# Designing a minibinder for a Motilibacter anti-anti-sigma factor

The target is an anti-anti-sigma factor from Motilibacter.

Target sequence: MDLSNWWAEHEPGRTTVAVTGEIDLESGPRLREFLASELTQLHAGLLLLDTGGVTFCDSSGLQAFVATLRRAKLLGIELVLQVEDGSRFARFLELAGVADLFTLEPIRTSG

Starting binder: SLSGLSAEEFIKAIVERFGLKDVNELRAKIKSAKKKLSEFDDRFRKKPFSAFFVVIVQLAKKEENSLDLIEEAYDFLRNAKKSGSFDFNEFL

Predicted starting complex, target first:
């Protein structure tokens, strides 16, 4: 069982949240609440979600991301999901038929 | 609003809202989604809720105000799961 964890790094007009582990029925609502708070603190600009550490996501995890998109749109904040090409998370988004709801950005290797 | 609906009313509302022929068309979509999800990751075999939600998201994303509807539908499904008021496996 993977423990879920997330943390934010703040810059002017830009917040990056790294998400790790399993996002499911238990952790999904907690992630949603955390991201809602981050959107409120940001007020305007860009929220980047680094999903490279996500090892499992079910419908509760999907809901956390969709609810965050809804709130970002209401607040006029741009939401971008950073997704590793070919990852199981990327494949889940495609299988669920929801990848086109999001603005996706590939995770770049630092080198 | 989906708030306060019985499980039967919720299913009917989904069928009517998204222009499906009948409950059987909805059931078929959810069975197909469950199969695909289970082949992708075995953990989905015991998560019929996920198949329901995925189908609803796929149907709703085509609508104006889709995100509001998705949130309402998720809240219904989660409450139904928590209370045991709807048997997701028996519906299928």
């Amino acid at each position: 069982m993977d423990l879920s964890n997330w943390w934010a790094e703040h810059e002017p007009g830009r917040t990056t949240v790294a998400v790790t582990g399993e996002i499911d029925l238990e952790s999904g609502p907690r992630l949603r609440e955390f991201l809602a708070s981050e959107l409120t603190q940001l007020h305007a600009g860009l929220l980047l979600l680094d999903t490279g550490g996500v090892t499992f996501c079910d419908s509760s995890g999907l809901q956390a991301f969709v609810a965050t998109l809804r709130r970002a749109k209401l607040l006029g904040i741009e939401l971008v999901l950073q997704v590793e090409d070919g990852s199981r998370f990327a494949r889940f988004l495609e299988l669920a038929g929801v990848a086109d709801l999001f603005t996706l950005e590939p995770i770049r290797t630092s080198g | 609003s989906l708030s306060g609906l019985s499980a039967e009313e919720f299913i009917k509302a989904i069928v009517e809202r998204f222009g499906l022929k009948d409950v059987n068309e909805l059931r078929a979509k959810i069975k197909s989604a469950k199969k695909k999800l289970s082949e992708f990751d075995d953990r989905f075999r015991k998560k019929p809720f996920s198949a329901f939600f995925v189908v609803i998201v796929q149907l709703a994303k085509k609508e104006e105000n889709s995100l509001d509807l998705i949130e309402e539908a998720y809240d219904f499904l989660r409450n139904a799961k928590k209370s045991g008021s709807f048997d997701f496996n028996e519906f299928l």

Every structure and binding outcome here is computed rather than measured.

## 1. Binder positions 37, 43, 47 and 71

Is the candidate with L37→A, R43→Y, K47→I and E71→R predicted to improve on the starting design or fall behind?

Result: It falls far behind.

No reliable bound structure emerges. Originally, binder L37 rests against target F92 and L95, while R43, K47 and E71 form salt bridges with target E22, D58 and R70, respectively. Shrinking the leucine and undoing those charge pairs may all contribute.

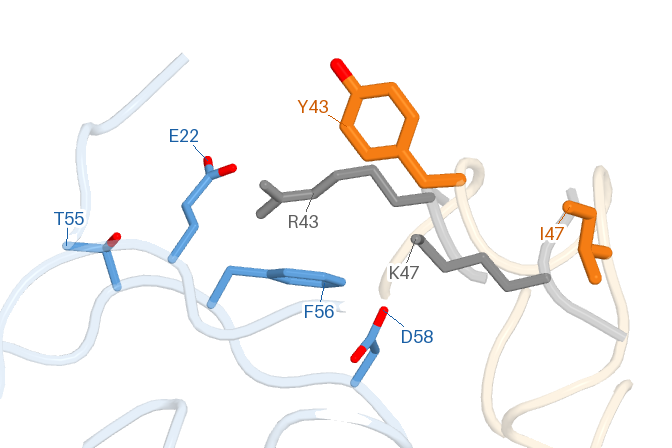
R43→Y and K47→I are overlaid on the earlier pose near target E22, T55, F56 and D58, with old side chains gray, new ones orange and target residues blue. These views use one predicted model apiece and draw its polar contacts as dashes; the discussion ignores those that don't recur across predictions.

## 2. Binder positions 45, 49, 54 and 67

True or false: R45→K, F49→M, V54→I and L67→F together weaken predicted binding.

Result: False; it tightens, making this the best design so far.

In helix 4, I54 keeps valine's contact with target A96 and adds F92. In helix 5, F67 adds target V66 to leucine's L69, R70 and K73. M49 only grazes target S59, where phenylalanine packed, and position 45 has no lasting contact. Fuller hydrophobic packing plausibly helps, though no replacement earns individual credit.

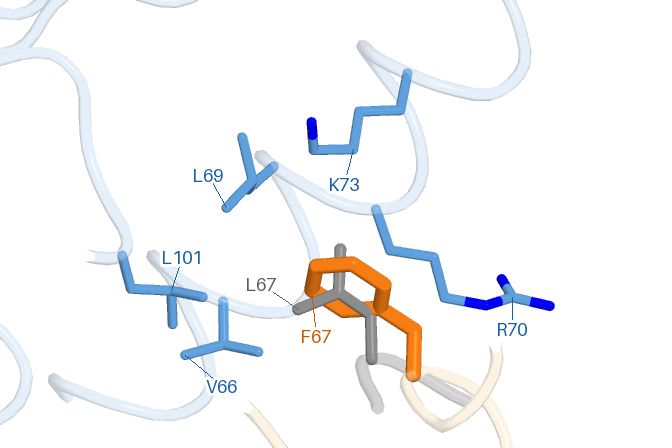
L67→F is shown with target V66, L69, R70, K73 and L101.

## 3. Binder positions 44, 53, 61 and 71

Are F44→Y, F53→M, K61→R and E71→A collectively favorable or unfavorable for predicted binding?

Result: Unfavorable.

Y44 adds a hydrogen bond to the backbone of target C57, and R61 preserves lysine's interactions. However, M53 in helix 4 loses target L62 and Q63, and A71 gives up the R70 salt bridge. Losing the ring's packing at 53 may be the greater cost.

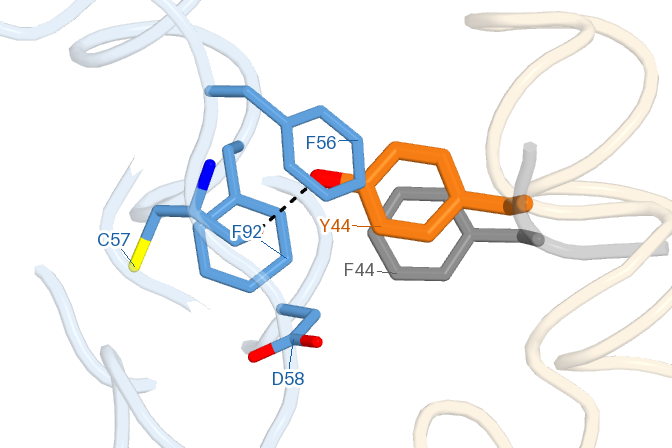
F44→Y is shown with target F56, C57, D58 and F92.

## 4. Binder position 85

Does the model make S85→T an improvement or a regression over the best design so far?

Result: Neither; it performs on par and is not kept.

This loop position has no steady hold on the target with either residue.

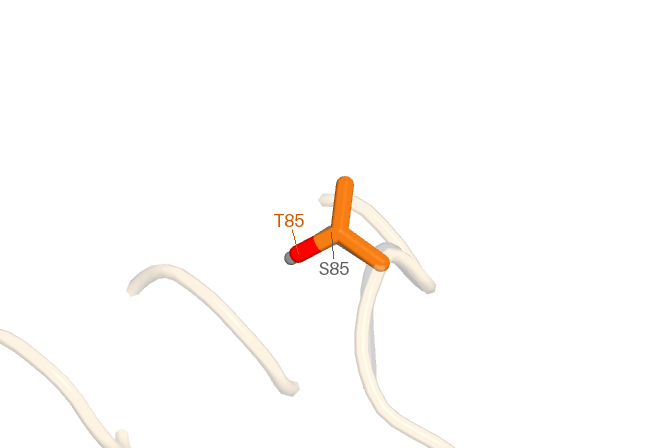
S85→T is shown, with no target residue near enough to draw.

## 5. Binder position 66

True or false: S66→D is expected to loosen binding.

Result: False; it is roughly equal, so serine stays.

Neither residue at this helix 5 position engages the target, leaving the new charge without a partner there.

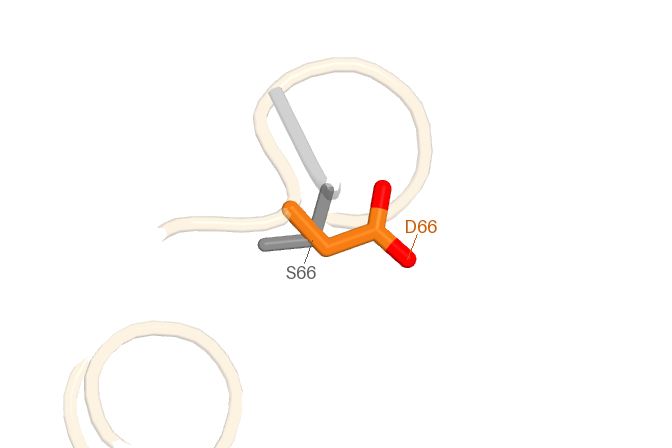
S66→D is shown, with no target residue within drawing range.

## 6. Binder position 71

Is E71→D favorable or unfavorable for computed binding?

Result: Neither; it looks neutral and is set aside.

From helix 5, the shorter acid still forms the salt bridge with target R70.

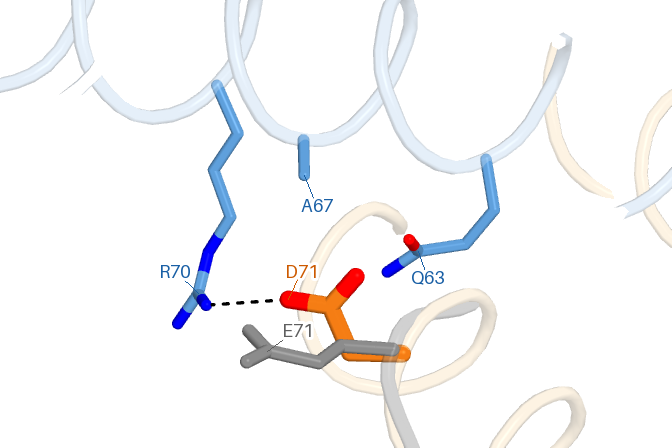
E71→D is shown with target Q63, A67 and R70.

## 7. Binder positions 54, 57, 61 and 71

Do I54→M, V57→M, K61→H and E71→D amount to a predicted improvement or regression?

Result: A regression.

Along helix 4, M54 trades target F92 for L95, while M57 adds L62 and V66. H61 hydrogen-bonds to target D100 but loses the salt bridge and the bond to G97's backbone. Binder L37 also slips off target F92, and binder F53 off L62. Since E71→D alone is neutral, the helix 4 replacements probably disturb the fit.

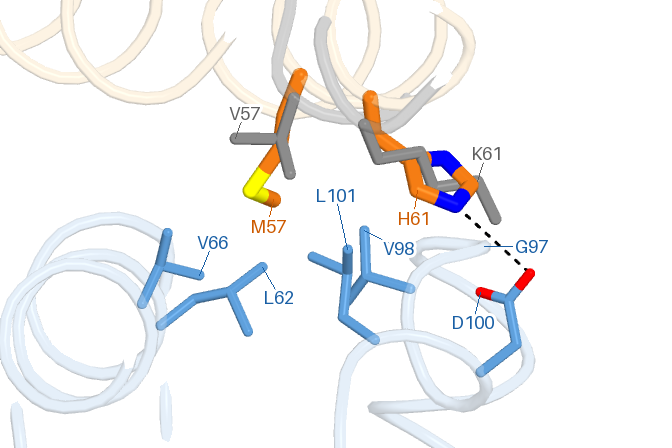
K61→H and V57→M are shown with target L62, V66, G97, V98, D100 and L101.

## 8. Binder positions 11, 47, 71 and 85

True or false: the candidate with I11→V, K47→D, E71→H and S85→T binds less tightly in the model.

Result: False; it is about level and is not adopted.

Loop residue 47 goes from pairing with target D58 to facing it with a like charge. H71 exchanges the target R70 salt bridge for a hydrogen bond to Q63. Positions 11 and 85 remain out of contact. Apparently, neither salt bridge is essential.

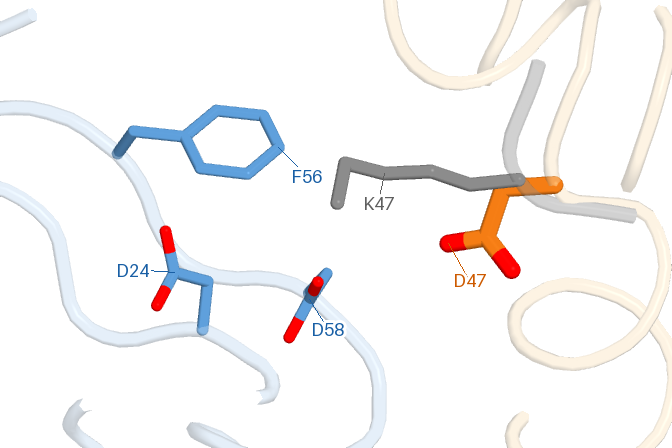
K47→D is shown with target D24, F56 and D58.

## 9. Binder position 43

Does R43→K help or hurt predicted binding?

Result: Neither, so arginine remains.

In helix 3, lysine maintains the salt bridge to target E22 and the packing against F56. Arginine's proximity to the like-charged target R88 disappears, without evident benefit.

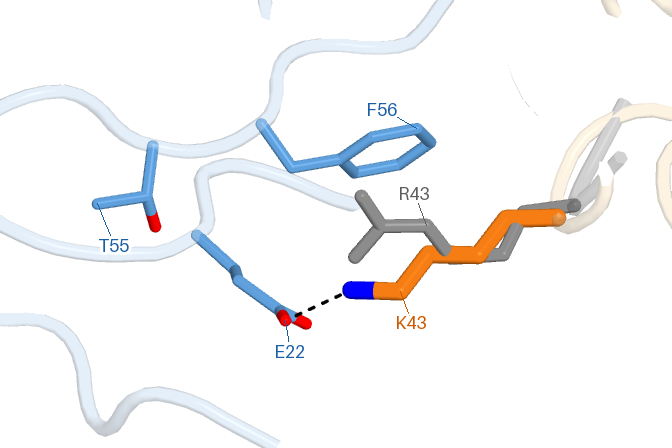
R43→K is shown with target E22, T55 and F56.

## 10. Binder position 53

Is F53→Y a computed step forward or back?

Result: Neither; it matches the best design so far without displacing it.

Both rings lie against target S59, L62 and Q63, and the hydroxyl finds no hydrogen-bond partner on the target.

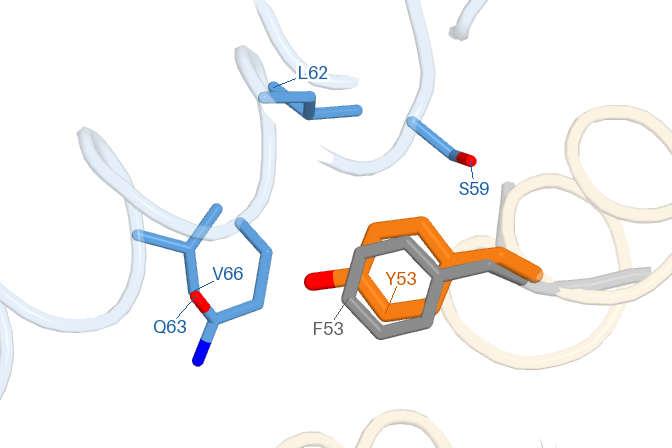
F53→Y is shown with target S59, L62, Q63 and V66.

## 11. Binder positions 40, 50, 53 and 74

True or false: F40→D, S50→Q, F53→N and Y74→L reduce predicted affinity.

Result: True, and by a wide margin.

In helix 2, F40 covers target R88, R91, F92 and L95, whereas D40 holds only R91, forming a salt bridge. N53 abandons target L62 and Q63, and L74 loses the hydrogen bond to S60. Q50 retains serine's bonds to target S59. The new polar contacts seem poor compensation for the missing aromatic rings.

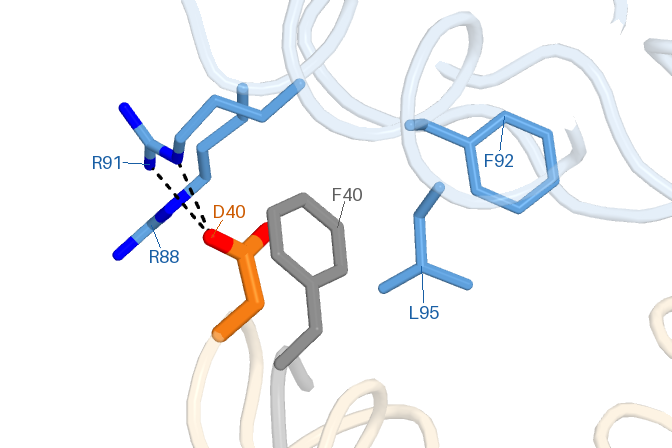
F40→D is shown with target R88, R91, F92 and L95.

## 12. Binder positions 40, 43, 44 and 78

Does the model find F40→H, R43→Q, F44→H and R78→S favorable or unfavorable?

Result: Unfavorable.

H40 retains only target L95, Q43 loses the E22 salt bridge, and S78 no longer reaches L25. H44 keeps phenylalanine's partners but is more polar. Poorer hydrophobic coverage around target F92 is one possible cause.

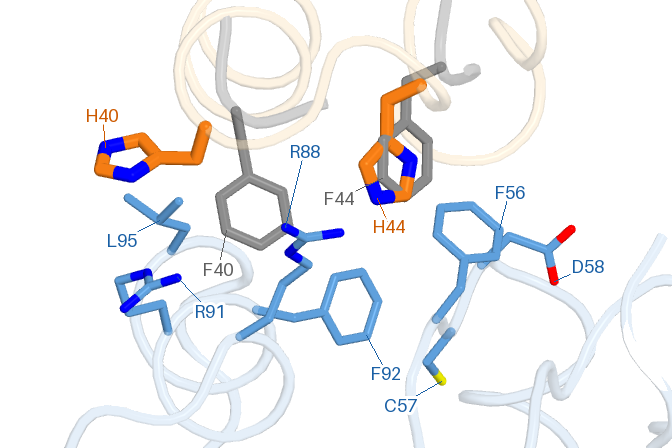
F40→H and F44→H are shown with target F56, C57, D58, R88, R91, F92 and L95.

## 13. Binder position 41

Is D41→Y expected to improve or worsen binding?

Result: Neither; it performs comparably and is left behind.

This loop residue still touches target F56. Its salt bridge with target R88 becomes packing and a hydrogen bond, apparently an even exchange.

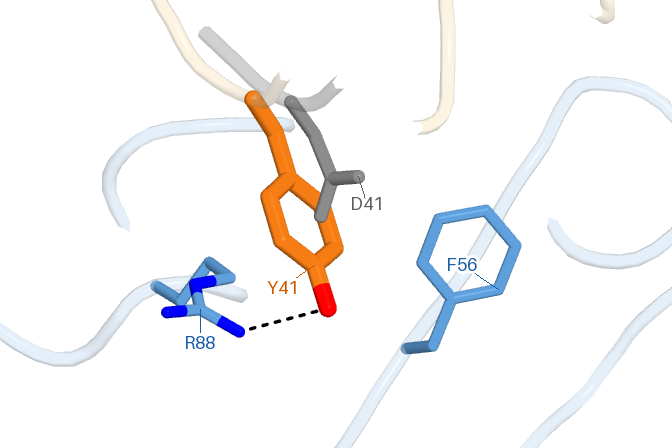
D41→Y is shown with target F56 and R88.

## 14. Binder position 37

True or false: L37→K weakens modelled binding.

Result: True, and greatly.

In helix 2, leucine packs against target F92, while lysine contacts L95 instead. This lone replacement suggests that the site needs a nonpolar side chain, probably because a charge is costly to bury in this hydrophobic patch.

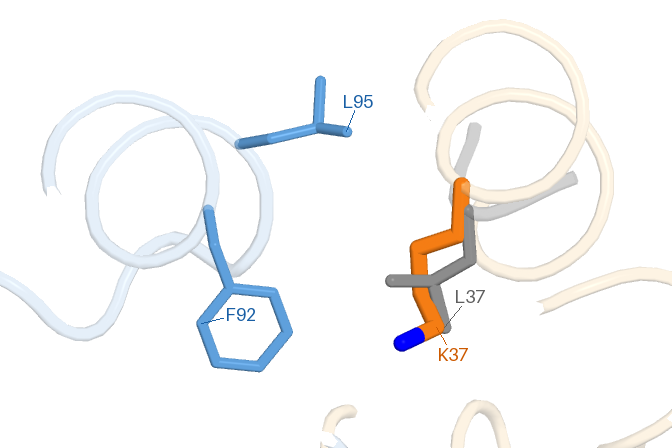
L37→K is shown with target F92 and L95.

## 15. Binder position 33

Is A33→Q favorable or unfavorable for predicted binding?

Result: Favorable; this becomes the best design so far.

Alanine in helix 2 has no stable target contact, but glutamine reaches the backbone of target L95 and hydrogen-bonds to it. That bond plausibly explains the gain. Meanwhile, binder K61 gains packing against target L101, and binder Q58 loses its packing against A96.

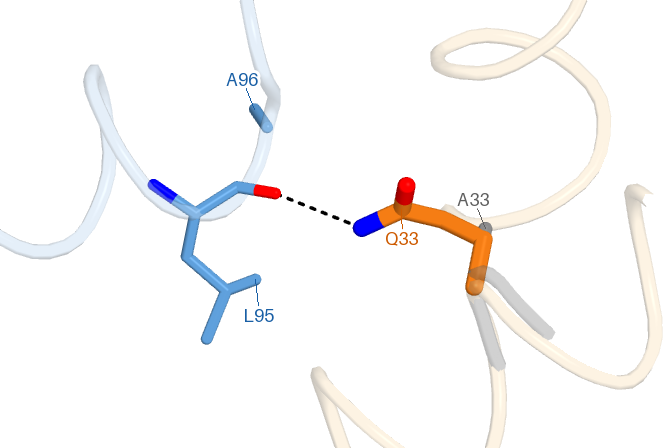
A33→Q is shown with target L95 and A96.

## 16. Binder position 71

With Q33 in place, is E71→D a predicted advance or setback?

Result: Neither; it is on par, and glutamate stays.

Aspartate keeps the salt bridge to target R70 and adds a hydrogen bond to Q63, so an extra bond does not guarantee a gain.

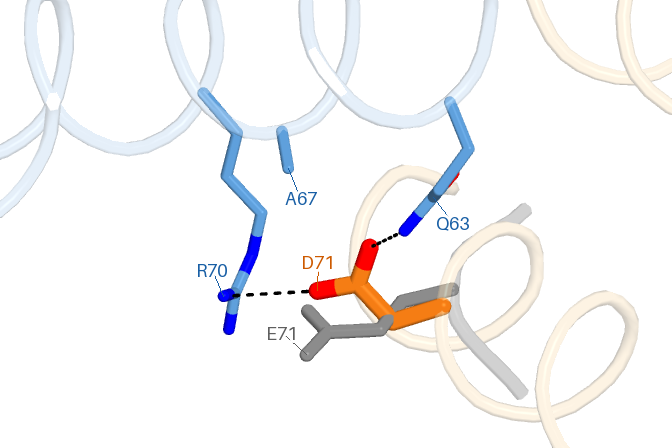
E71→D is shown beside target Q63, A67 and R70.

## 17. Binder positions 36, 44, 67 and 71

True or false: K36→G, F44→W, F67→E and E71→S lower computed affinity.

Result: True; it drops sharply.

G36 loses target L95 and may destabilize helix 2. E67 forms a salt bridge with target K73 but surrenders V66 and L69. W44 keeps the same partners with more bulk, and S71 swaps target R70 for Q63. Lost packing is a likely contributor, though the replacements cannot be separated.

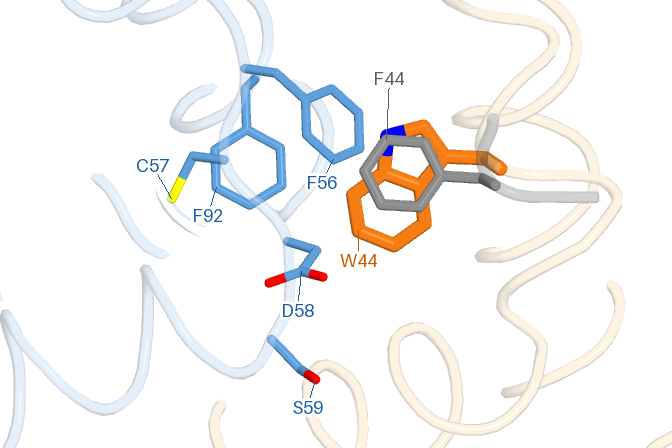
F44→W is shown with target F56, C57, D58, S59 and F92.

## 18. Binder positions 40, 41, 61 and 71

Are F40→Q, D41→F, K61→I and E71→G favorable or unfavorable in the prediction?

Result: Neither; the candidate looks neutral and is not retained.

Q40 contacts only target R91 and L95, but F41 now covers R88, R91, F92 and L95, as F40 did. The neighboring ring seems to take over the job. I61 keeps only target L101, and G71 drops the R70 salt bridge, suggesting those charge pairs are dispensable here.

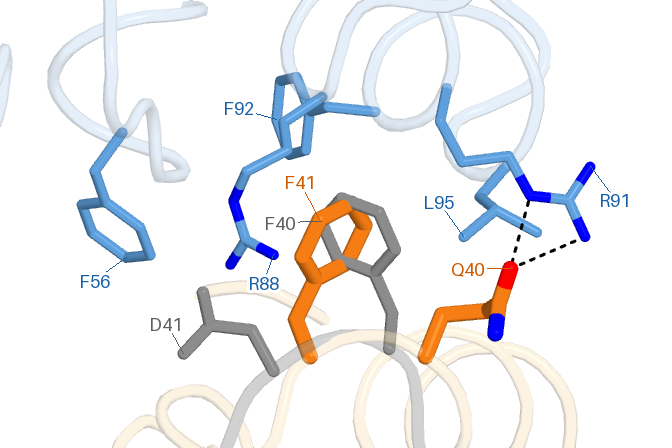
F40→Q and D41→F are shown with target F56, R88, R91, F92 and L95.

## The best design and what the target wants

Candidate 15 is the overall best, with a confidently modelled interface and better predicted binding than the start. It carries A33→Q, R45→K, F49→M, V54→I and L67→F.

Final binder: SLSGLSAEEFIKAIVERFGLKDVNELRAKIKSQKKKLSEFDDRFKKKPMSAFFIVIVQLAKKEENSFDLIEEAYDFLRNAKKSGSFDFNEFL

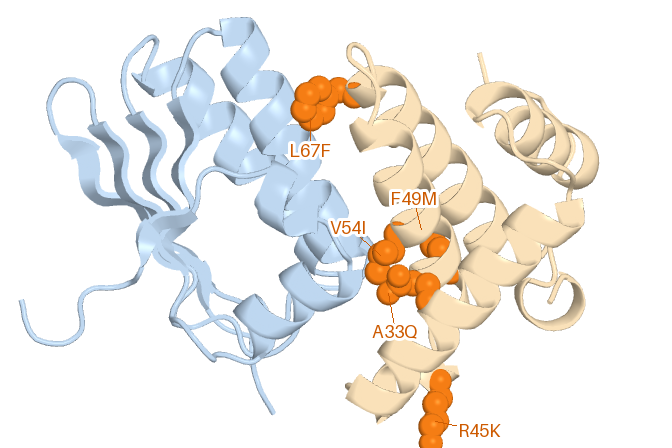
The final complex shows the target in pale blue, the binder in pale orange and side chains changed from the start as orange spheres.

Above all, the predictions favor hydrophobic coverage of target F92 and L95, from binder L37 and a phenylalanine at 40, or possibly 41. Beside this patch, they favor Q33 bonding to the backbone of target L95.

On evidence mostly from combined replacements, they also favor F44 against target F56 and F92, phenylalanine or tyrosine at 53 against L62 and Q63, I54 against F92 and A96, and F67 against V66 and L69. Binder S50 and Y74 supply hydrogen bonds to target S59 and S60, though neither is tested alone.

The charged binder positions 41, 47, 61 and 71 appear more forgiving, and 43 accepts either lysine or arginine. The predictions argue against lysine at 37, and against trading the rings at 40, 53 or 67 for polar groups when nothing else restores their packing.